The target was a heavy metal transporter from Salarchaeum, or possibly one domain of it, with this sequence: MPTTLSVSDLTCDGCEEIVHDALADVSGVESVDISREENEAVVEGDADHDRLLRAVDYAGYEGDIQE

Our starting binder was a nanobody of 118 residues: QVQLQESGGGLVQAGGSLRLSCAGSGRPLIEYIMAWFRQAPGKEREFVSSILPRSDRTVYRDSVKGRFTIARDNAANAVYLQMNSLKPEDTAVYYCAANDLSSGDEYWGQGTQVTVSS

Structure prediction before any mutation:
């Protein structure tokens, strides 16, 4: 089942790539889909949720797990 | 696995500049997402800037864009934060942090005080 993160302020062109790259490097992540309109990242794979949140934090954004 | 040591903090007048250094030992810092965070008395720690592993992609908090520059020196195994046009609201303890995105391990320095007087 995919993990959906809300991610603050994904409105600029470079923001999508930064968040994508940070999340994609987390162990267990198979793919990352960014929706700028929804301020969301949909992550496929078995990555630990705390690691996903820390990756977003170090990339300079605020993240939260939906559900 | 990696130890981080900040330096370069101090007291400076508003409008002045400081350069913070974060020296790494144990592992190459290029392998980590490297970030600067800061915490002022009575406030929560906040993100300042980061540089992504194995790349030159950088991120800045909006309030420091155009004034602060993060850089990595692979030969010195160090990360720097050049802070220009400092304001009293930049007063905080600045922390260097490293995150190994693949494992989730993170490492923190002890912090360096920056005080900007008006």
């Amino acid at each position: 089942m995919p993990t959906t993160l809300s991610v603050s302020d994904l409105t600029c062109d470079g923001c999508e790539e930064i968040v994508h790259d940070a999340l994609a490097d987390v162990s267990g992540v198979e793919s990352v889909d960014i929706s700028r309109e929804e301020n969301e990242a949909v992550v496929e794979g078995d990555a630990d949720h705390d690691r996903l949140l820390r990756a977003v934090d170090y990339a300079g954004y605020e993240g939260d797990i939906q559900e | 696995q990696v130890q981080l040591q900040e330096s370069g903090g101090g007291l400076v007048q508003a409008g002045g500049s400081l350069r913070l250094s974060c020296a790494g030992s144990g592992r190459p810092l290029i392998e980590y997402i490297m970030a600067w965070f800061r915490q002022a008395p009575g406030k929560e720690r906040e993100f300042v800037s980061s540089i992504l592993p194995r790349s030159d992609r950088t991120v800045y908090r909006d309030s420091v864009k155009g004034r602060f520059t993060i850089a990595r020196d692979n030969a010195a195994n160090a990360v720097y934060l050049q802070m220009n046009s400092l304001k009293p609201e930049d007063t905080a303890v600045y922390y260097c942090a490293a995150n190994d995105l693949s494992s989730g391990d993170e490492y923190w320095g002890q912090g360096t005080q920056v005080t900007v007087s008006s």

We numbered residues sequentially along each chain, without an antibody scheme. All structures and binding effects were computed rather than measured.

The site was largely helical. On the target, one stretch presented the acidic Glu17, Asp21 and Asp25 alongside Ile18 and Ala22, then ran into a loop at Val26 and Ser27. Another presented Arg51, Arg54, Ala55, Tyr58 and Ala59. The nanobody surrounded that tyrosine with Ile33 and Ala35 from CDR1, Phe37 from the framework, and Ala97, Asn99 and Glu106 from CDR3. Each variant was built on, and compared with, the incumbent, meaning the best design so far.

Introducing N99I+S103E, both in CDR3, was predicted to lower binding sharply. Binder Asn99 had rested against target Tyr58, while Ser103 had made a backbone hydrogen bond to target Arg51. A glutamate near an arginine might have seemed attractive, but the variant could not be placed reliably, and the two substitutions could not be judged separately. We kept the starting design.

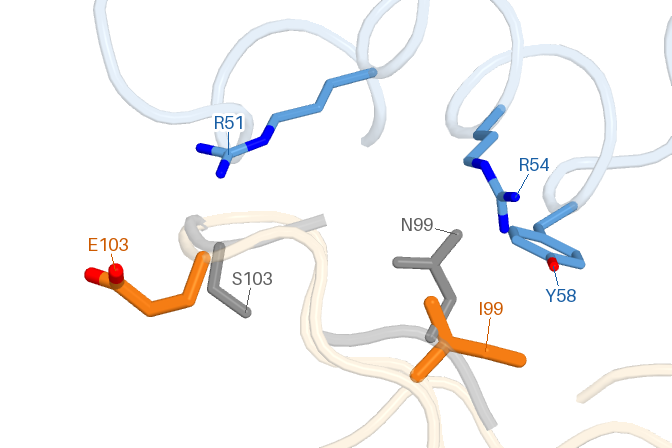
N99I+S103E beside target Arg51, Arg54 and Tyr58, with old side chains in gray, new ones in orange and target residues in blue. Throughout, dashed lines are the polar contacts of just the one model drawn; the text counts only contacts that most of the models share.

The prediction for I33E+E106D was strongly affinity-reducing. Both original residues had touched target Tyr58, and Glu106 had also hydrogen-bonded to it and formed a salt bridge with target Arg54. No dependable pose emerged. Burying a charge at position 33 and shortening the acid at 106 were both plausible culprits.

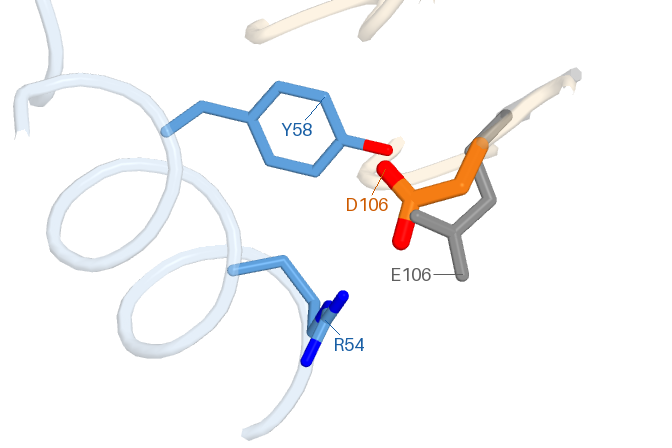
E106D near target Arg54 and Tyr58, with the variant laid onto the earlier design's pose.

In our computational screen, S103T was predicted to leave binding about the same. Threonine kept the backbone hydrogen bond to target Arg51, which probably explained why its extra methyl group was tolerated. Elsewhere, binder Ile33 reached target Ala59, and binder Arg45 no longer sat near the like charge of target Arg54. The incumbent stayed.

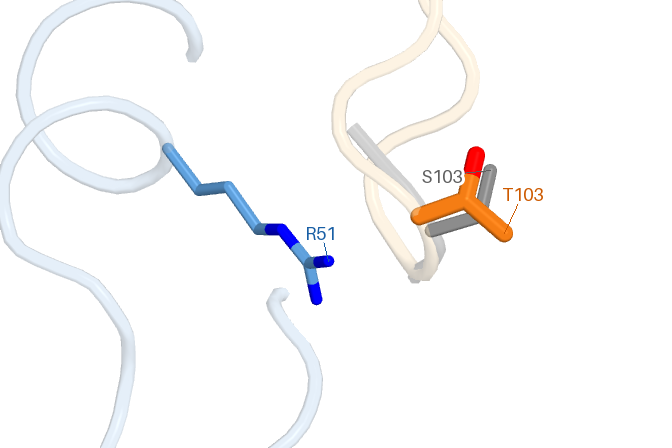
S103T alongside target Arg51.

When introduced into this binder, L101I was expected to impair binding. This CDR3 leucine had nestled among target Ala22, Asp25 and Ala55, spanning both helical stretches. Isoleucine, equally hydrophobic but branched closer to the backbone, may have fitted less easily here, although the pose was too uncertain to tell.

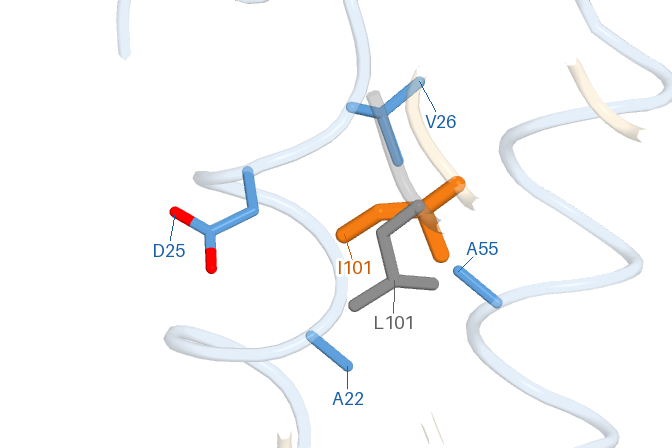
L101I with target Ala22, Asp25, Val26 and Ala55.

Introducing A97Y lowered predicted binding by a wide margin. Binder Ala97, at the base of CDR3, had offered just a methyl group to target Tyr58. The variant had no convincing placement, and the likely reason was that a second aromatic ring crowded the space the target's tyrosine needed.

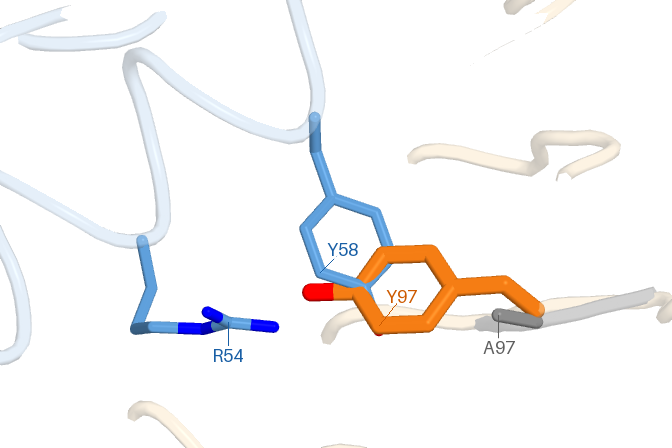
A97Y near target Arg54 and Tyr58, superimposed on the earlier design's pose.

For S102H, the computed verdict was roughly affinity-neutral. Binder Ser102 had joined CDR3 to target Ser27 through a hydrogen bond between their backbones. Histidine preserved that bond and also leaned against Ser27, but the added contact brought no evident advantage, and we did not carry it forward.

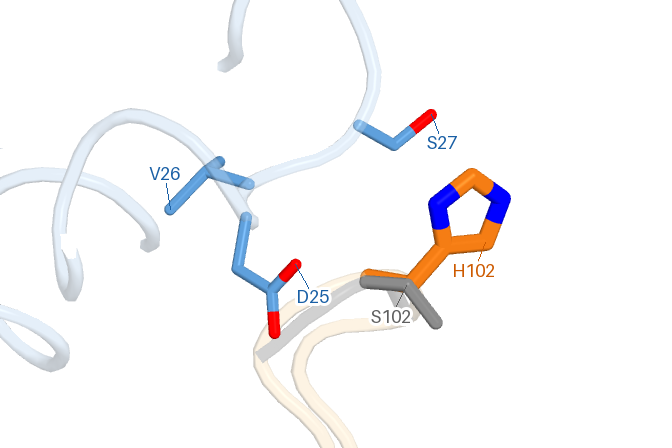
S102H beside target Asp25, Val26 and Ser27.

In the screen, R57K was predicted to strengthen binding, and this variant became the incumbent. In CDR2, Arg57 had lain against target Glu17 and formed salt bridges with Glu17 and Asp21. Lysine retained all of that and added contact with target Ile18, so its slimmer, flexible chain may have better suited this mixed acidic and hydrophobic patch. Binder Glu106 also settled against target Arg54, while binder Arg45 lost its close approach to that positive charge.

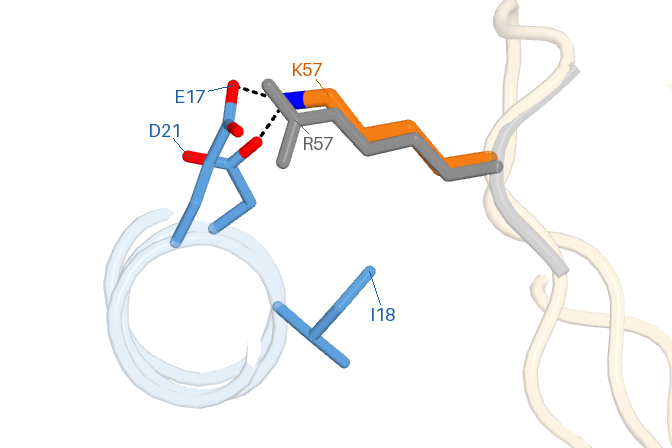
R57K with target Glu17, Ile18 and Asp21.

When introduced into the new incumbent, I33V impaired modelled binding. Binder Ile33 had been touching both Tyr58 and Ala59 of the target, whereas valine reached only Tyr58. Removing a single carbon apparently left this side of the pocket less well filled.

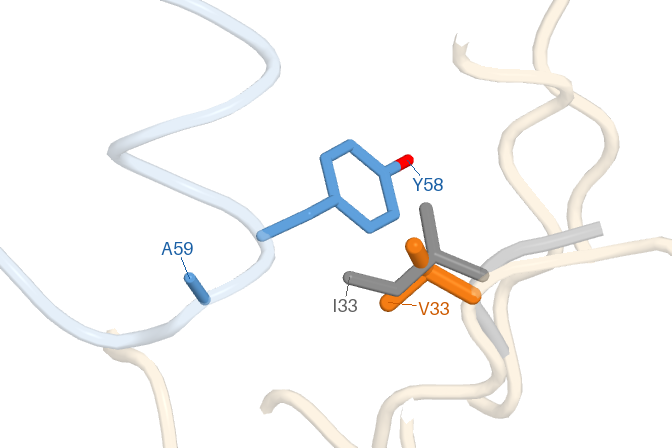
I33V next to target Tyr58 and Ala59.

Introducing A97Y+L101W was expected to lower binding greatly. Large rings replaced the alanine beside target Tyr58 and the leucine among target Ala22, Asp25 and Ala55, and no trustworthy pose resulted. Crowding seemed likely, but A97Y had already fared badly alone, so we learned little about the tryptophan itself.

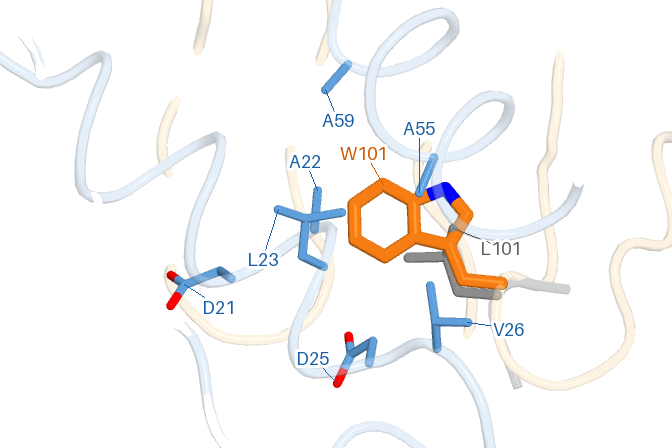
L101W among target Asp21, Ala22, Leu23, Asp25, Val26, Ala55 and Ala59.

G104R came out of the calculation as strongly affinity-reducing. This CDR3 glycine had only grazed target Arg51 and Arg54, and arginine gained a salt bridge with target Asp48. However, the backbone bond to target Ser27 shifted from binder Ser102 to Leu101, and binder Glu106 lost its packing against target Arg54. The loop may have needed glycine's flexibility, or the new charge may have clashed with the target's arginines. An added salt bridge was no guarantee of a better design.

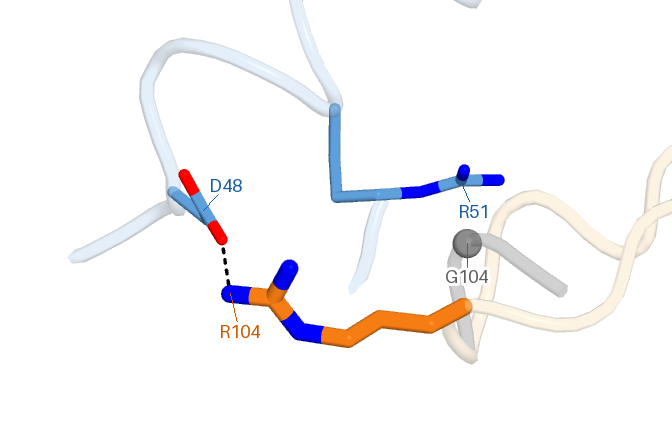
G104R with target Asp48 and Arg51.

Our screen predicted that S50I would weaken binding severely. Ser50, in CDR2, had hydrogen-bonded to the backbone of target Tyr58. The variant could not be positioned with confidence, but isoleucine both removed the hydroxyl and added bulk, and either could have disrupted that close approach.

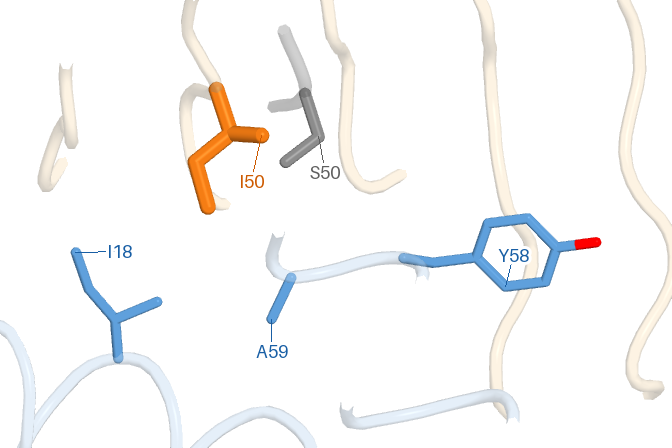
S50I near target Ile18, Tyr58 and Ala59.

When placed in CDR1, A35G reduced predicted binding. The alanine's methyl group had supported target Tyr58, which glycine scarcely reached, probably leaving a small cavity. Binder Ser102 also traded its bond with target Ser27 for one with Arg51, and binder Glu106 stopped packing against target Arg54.

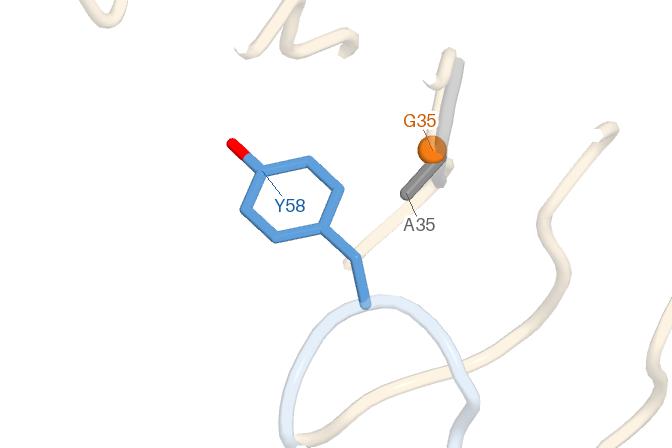
A35G beside target Tyr58.

Introducing N99I alone was predicted to lower binding. Isoleucine still touched target Tyr58, but binder Ala35 and Ala97 both lost contact with that ring. Branching next to the backbone may have nudged the tyrosine out of its seat. New contacts from binder Val59 to target Tyr61, and from binder Ser102 to target Arg51, did not compensate.

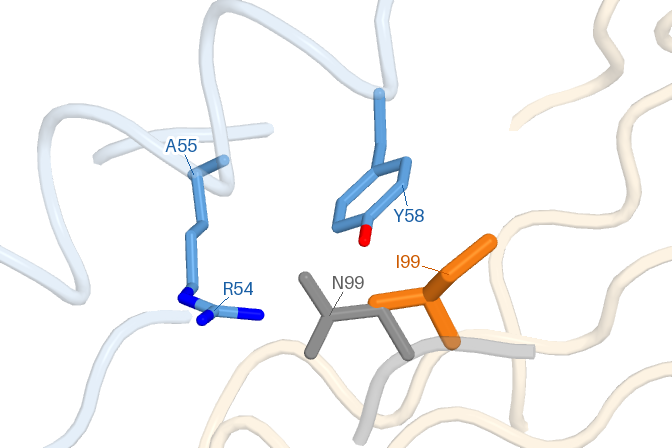
N99I with target Arg54, Ala55 and Tyr58.

The prediction for N99L was affinity-enhancing, and it joined R57K in the incumbent. Leucine packed against both Arg54 and Tyr58 of the target without displacing the contacts of binder Ala35 and Ala97. Binder Ser102 gained a backbone bond to target Arg51, but it had done so with isoleucine too. Since the two isomers went opposite ways, shape seemed decisive: the position welcomed a hydrophobic side chain branched farther from the backbone.

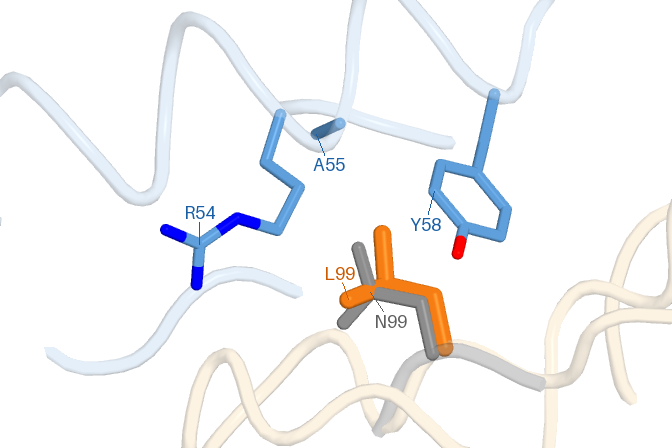
N99L with target Arg54, Ala55 and Tyr58.

In the computational screen, S50Y+S103V was predicted to weaken binding drastically. Binder Ser50 had bonded to the backbone of target Tyr58, and Ser103 had made its backbone bond to target Arg51. No reliable complex was obtained. The earlier S50I result cast suspicion on bulk at position 50, although the valine could also have contributed.

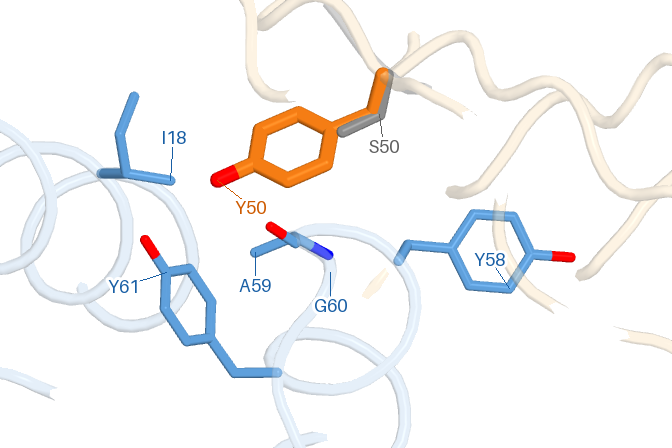
S50Y near target Ile18, Tyr58, Ala59, Gly60 and Tyr61, overlaid on the earlier design's pose.

When introduced together, T58L+S102P improved predicted binding, and both were carried forward. Binder position 58, in CDR2, only brushed target Ile18 before and after. At position 102, serine's backbone bond to target Arg51 gave way to backbone hydrogen bonding between proline and target Ser27. Meanwhile, the binder's own Arg54 lost a salt bridge with target Asp25. Proline's ring may have held CDR3 in a suitable shape, but this pair did not reveal which substitution supplied the gain.

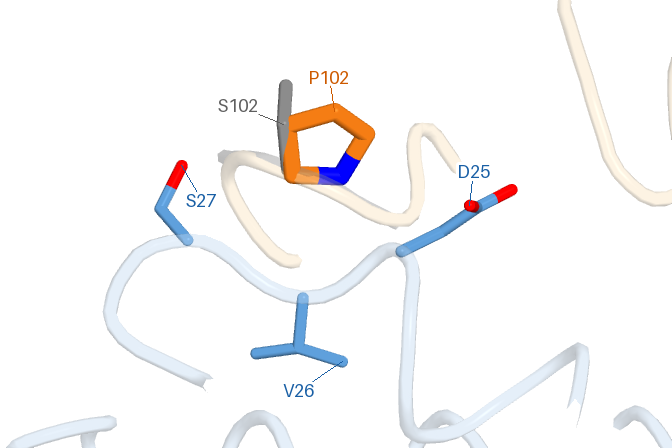
S102P beside target Asp25, Val26 and Ser27.

Introducing P102T lowered the computed binding. Threonine gave up proline's hydrogen bonding with target Ser27 and made a backbone bond to target Arg51, as serine had. Because binder Leu58 was still present, this supported a contribution from the proline itself.

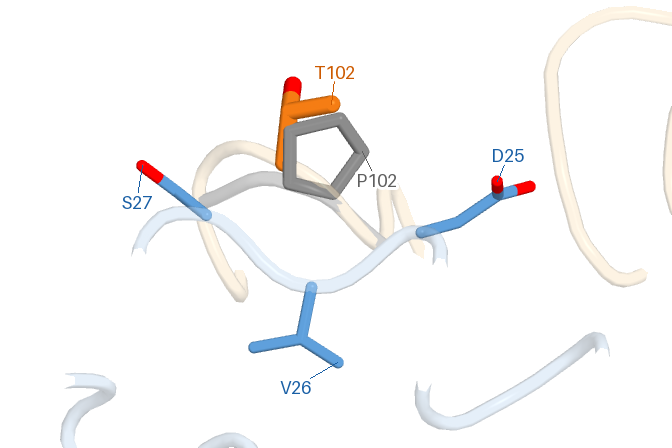
P102T beside target Asp25, Val26 and Ser27.

L101I, revisited in this incumbent, was predicted to be about affinity-neutral and was not adopted. Isoleucine stayed against target Ala22 and Asp25 but exchanged Ala55 for Val26, while binder Leu99 picked up target Ala55. That cover from a neighbor might explain why a substitution that had hurt the starting design was now tolerated, although the two backgrounds differed elsewhere too.

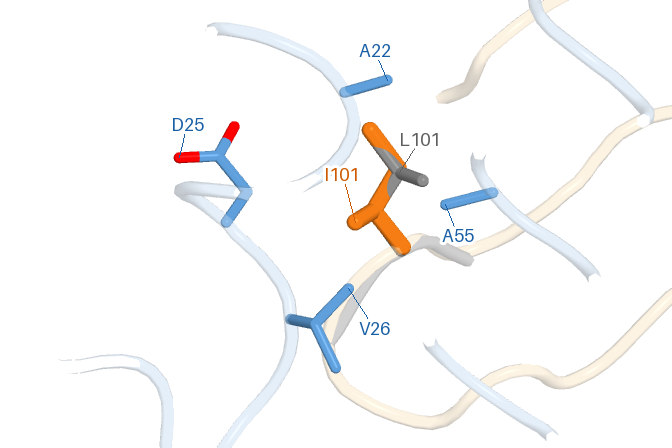
L101I among target Ala22, Asp25, Val26 and Ala55.

In our screen, P102D was predicted to weaken binding. Aspartate made only glancing contact with target Asp25, Ser27 and Arg51. The backbone bond to Ser27 passed to binder Leu101, which also met target Val26. Losing proline's constraint could account for both this result and the threonine result, and repulsion from target Asp25 may have added to the cost here.

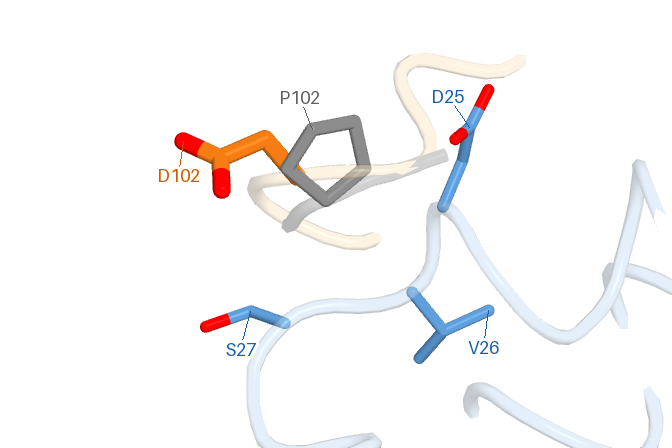
P102D beside target Asp25, Val26 and Ser27.

The best design overall therefore carried R57K+T58L+N99L+S102P. It was predicted to bind far better than the starting nanobody, with a confidently modelled interface, and its sequence was: QVQLQESGGGLVQAGGSLRLSCAGSGRPLIEYIMAWFRQAPGKEREFVSSILPRSDKLVYRDSVKGRFTIARDNAANAVYLQMNSLKPEDTAVYYCAALDLPSGDEYWGQGTQVTVSS

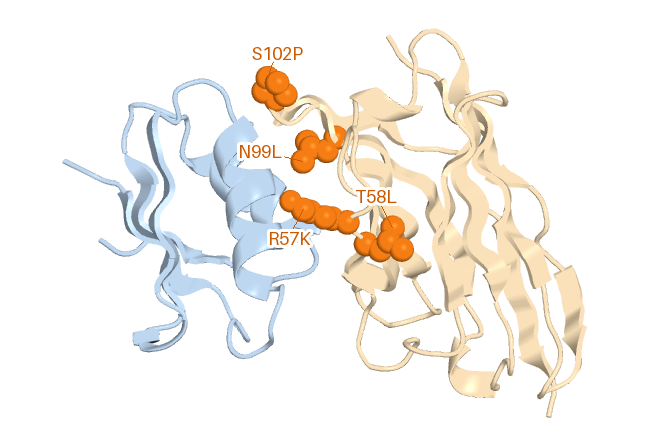
The whole final complex, with the target in pale blue, the binder in pale orange and the side chains that differ from the start as orange spheres.

So what did this target want from a binder? Above all, the predictions favored a snug pocket for target Tyr58, lined by binder Ile33, Ala35, Phe37, Ala97 and Leu99. Trimming positions 33 or 35 was costly, as was a tyrosine at 97 or an isoleucine at 99. The favored pocket also had polar anchors: a small Ser50 bonding to the tyrosine's backbone, and a Glu106 long enough to engage both Tyr58 and Arg54 of the target. Binder Phe47 and Val59 extended the hydrophobic contact over target Ala59, though neither was varied.

Around that pocket, the predictions favored lysine at binder position 57, facing target Glu17 and Asp21, and an aliphatic side chain at 101, where leucine was the safer choice across backgrounds. They preferred proline to threonine or aspartate at 102, with the backbone bonded to target Ser27, and glycine to arginine at 104. Binder Leu58 came along without a demonstrated role of its own. The things to avoid were bulk at the small positions 50 and 97, gaps around the target's tyrosine, and new contacts bought at the expense of the existing fit of CDR3.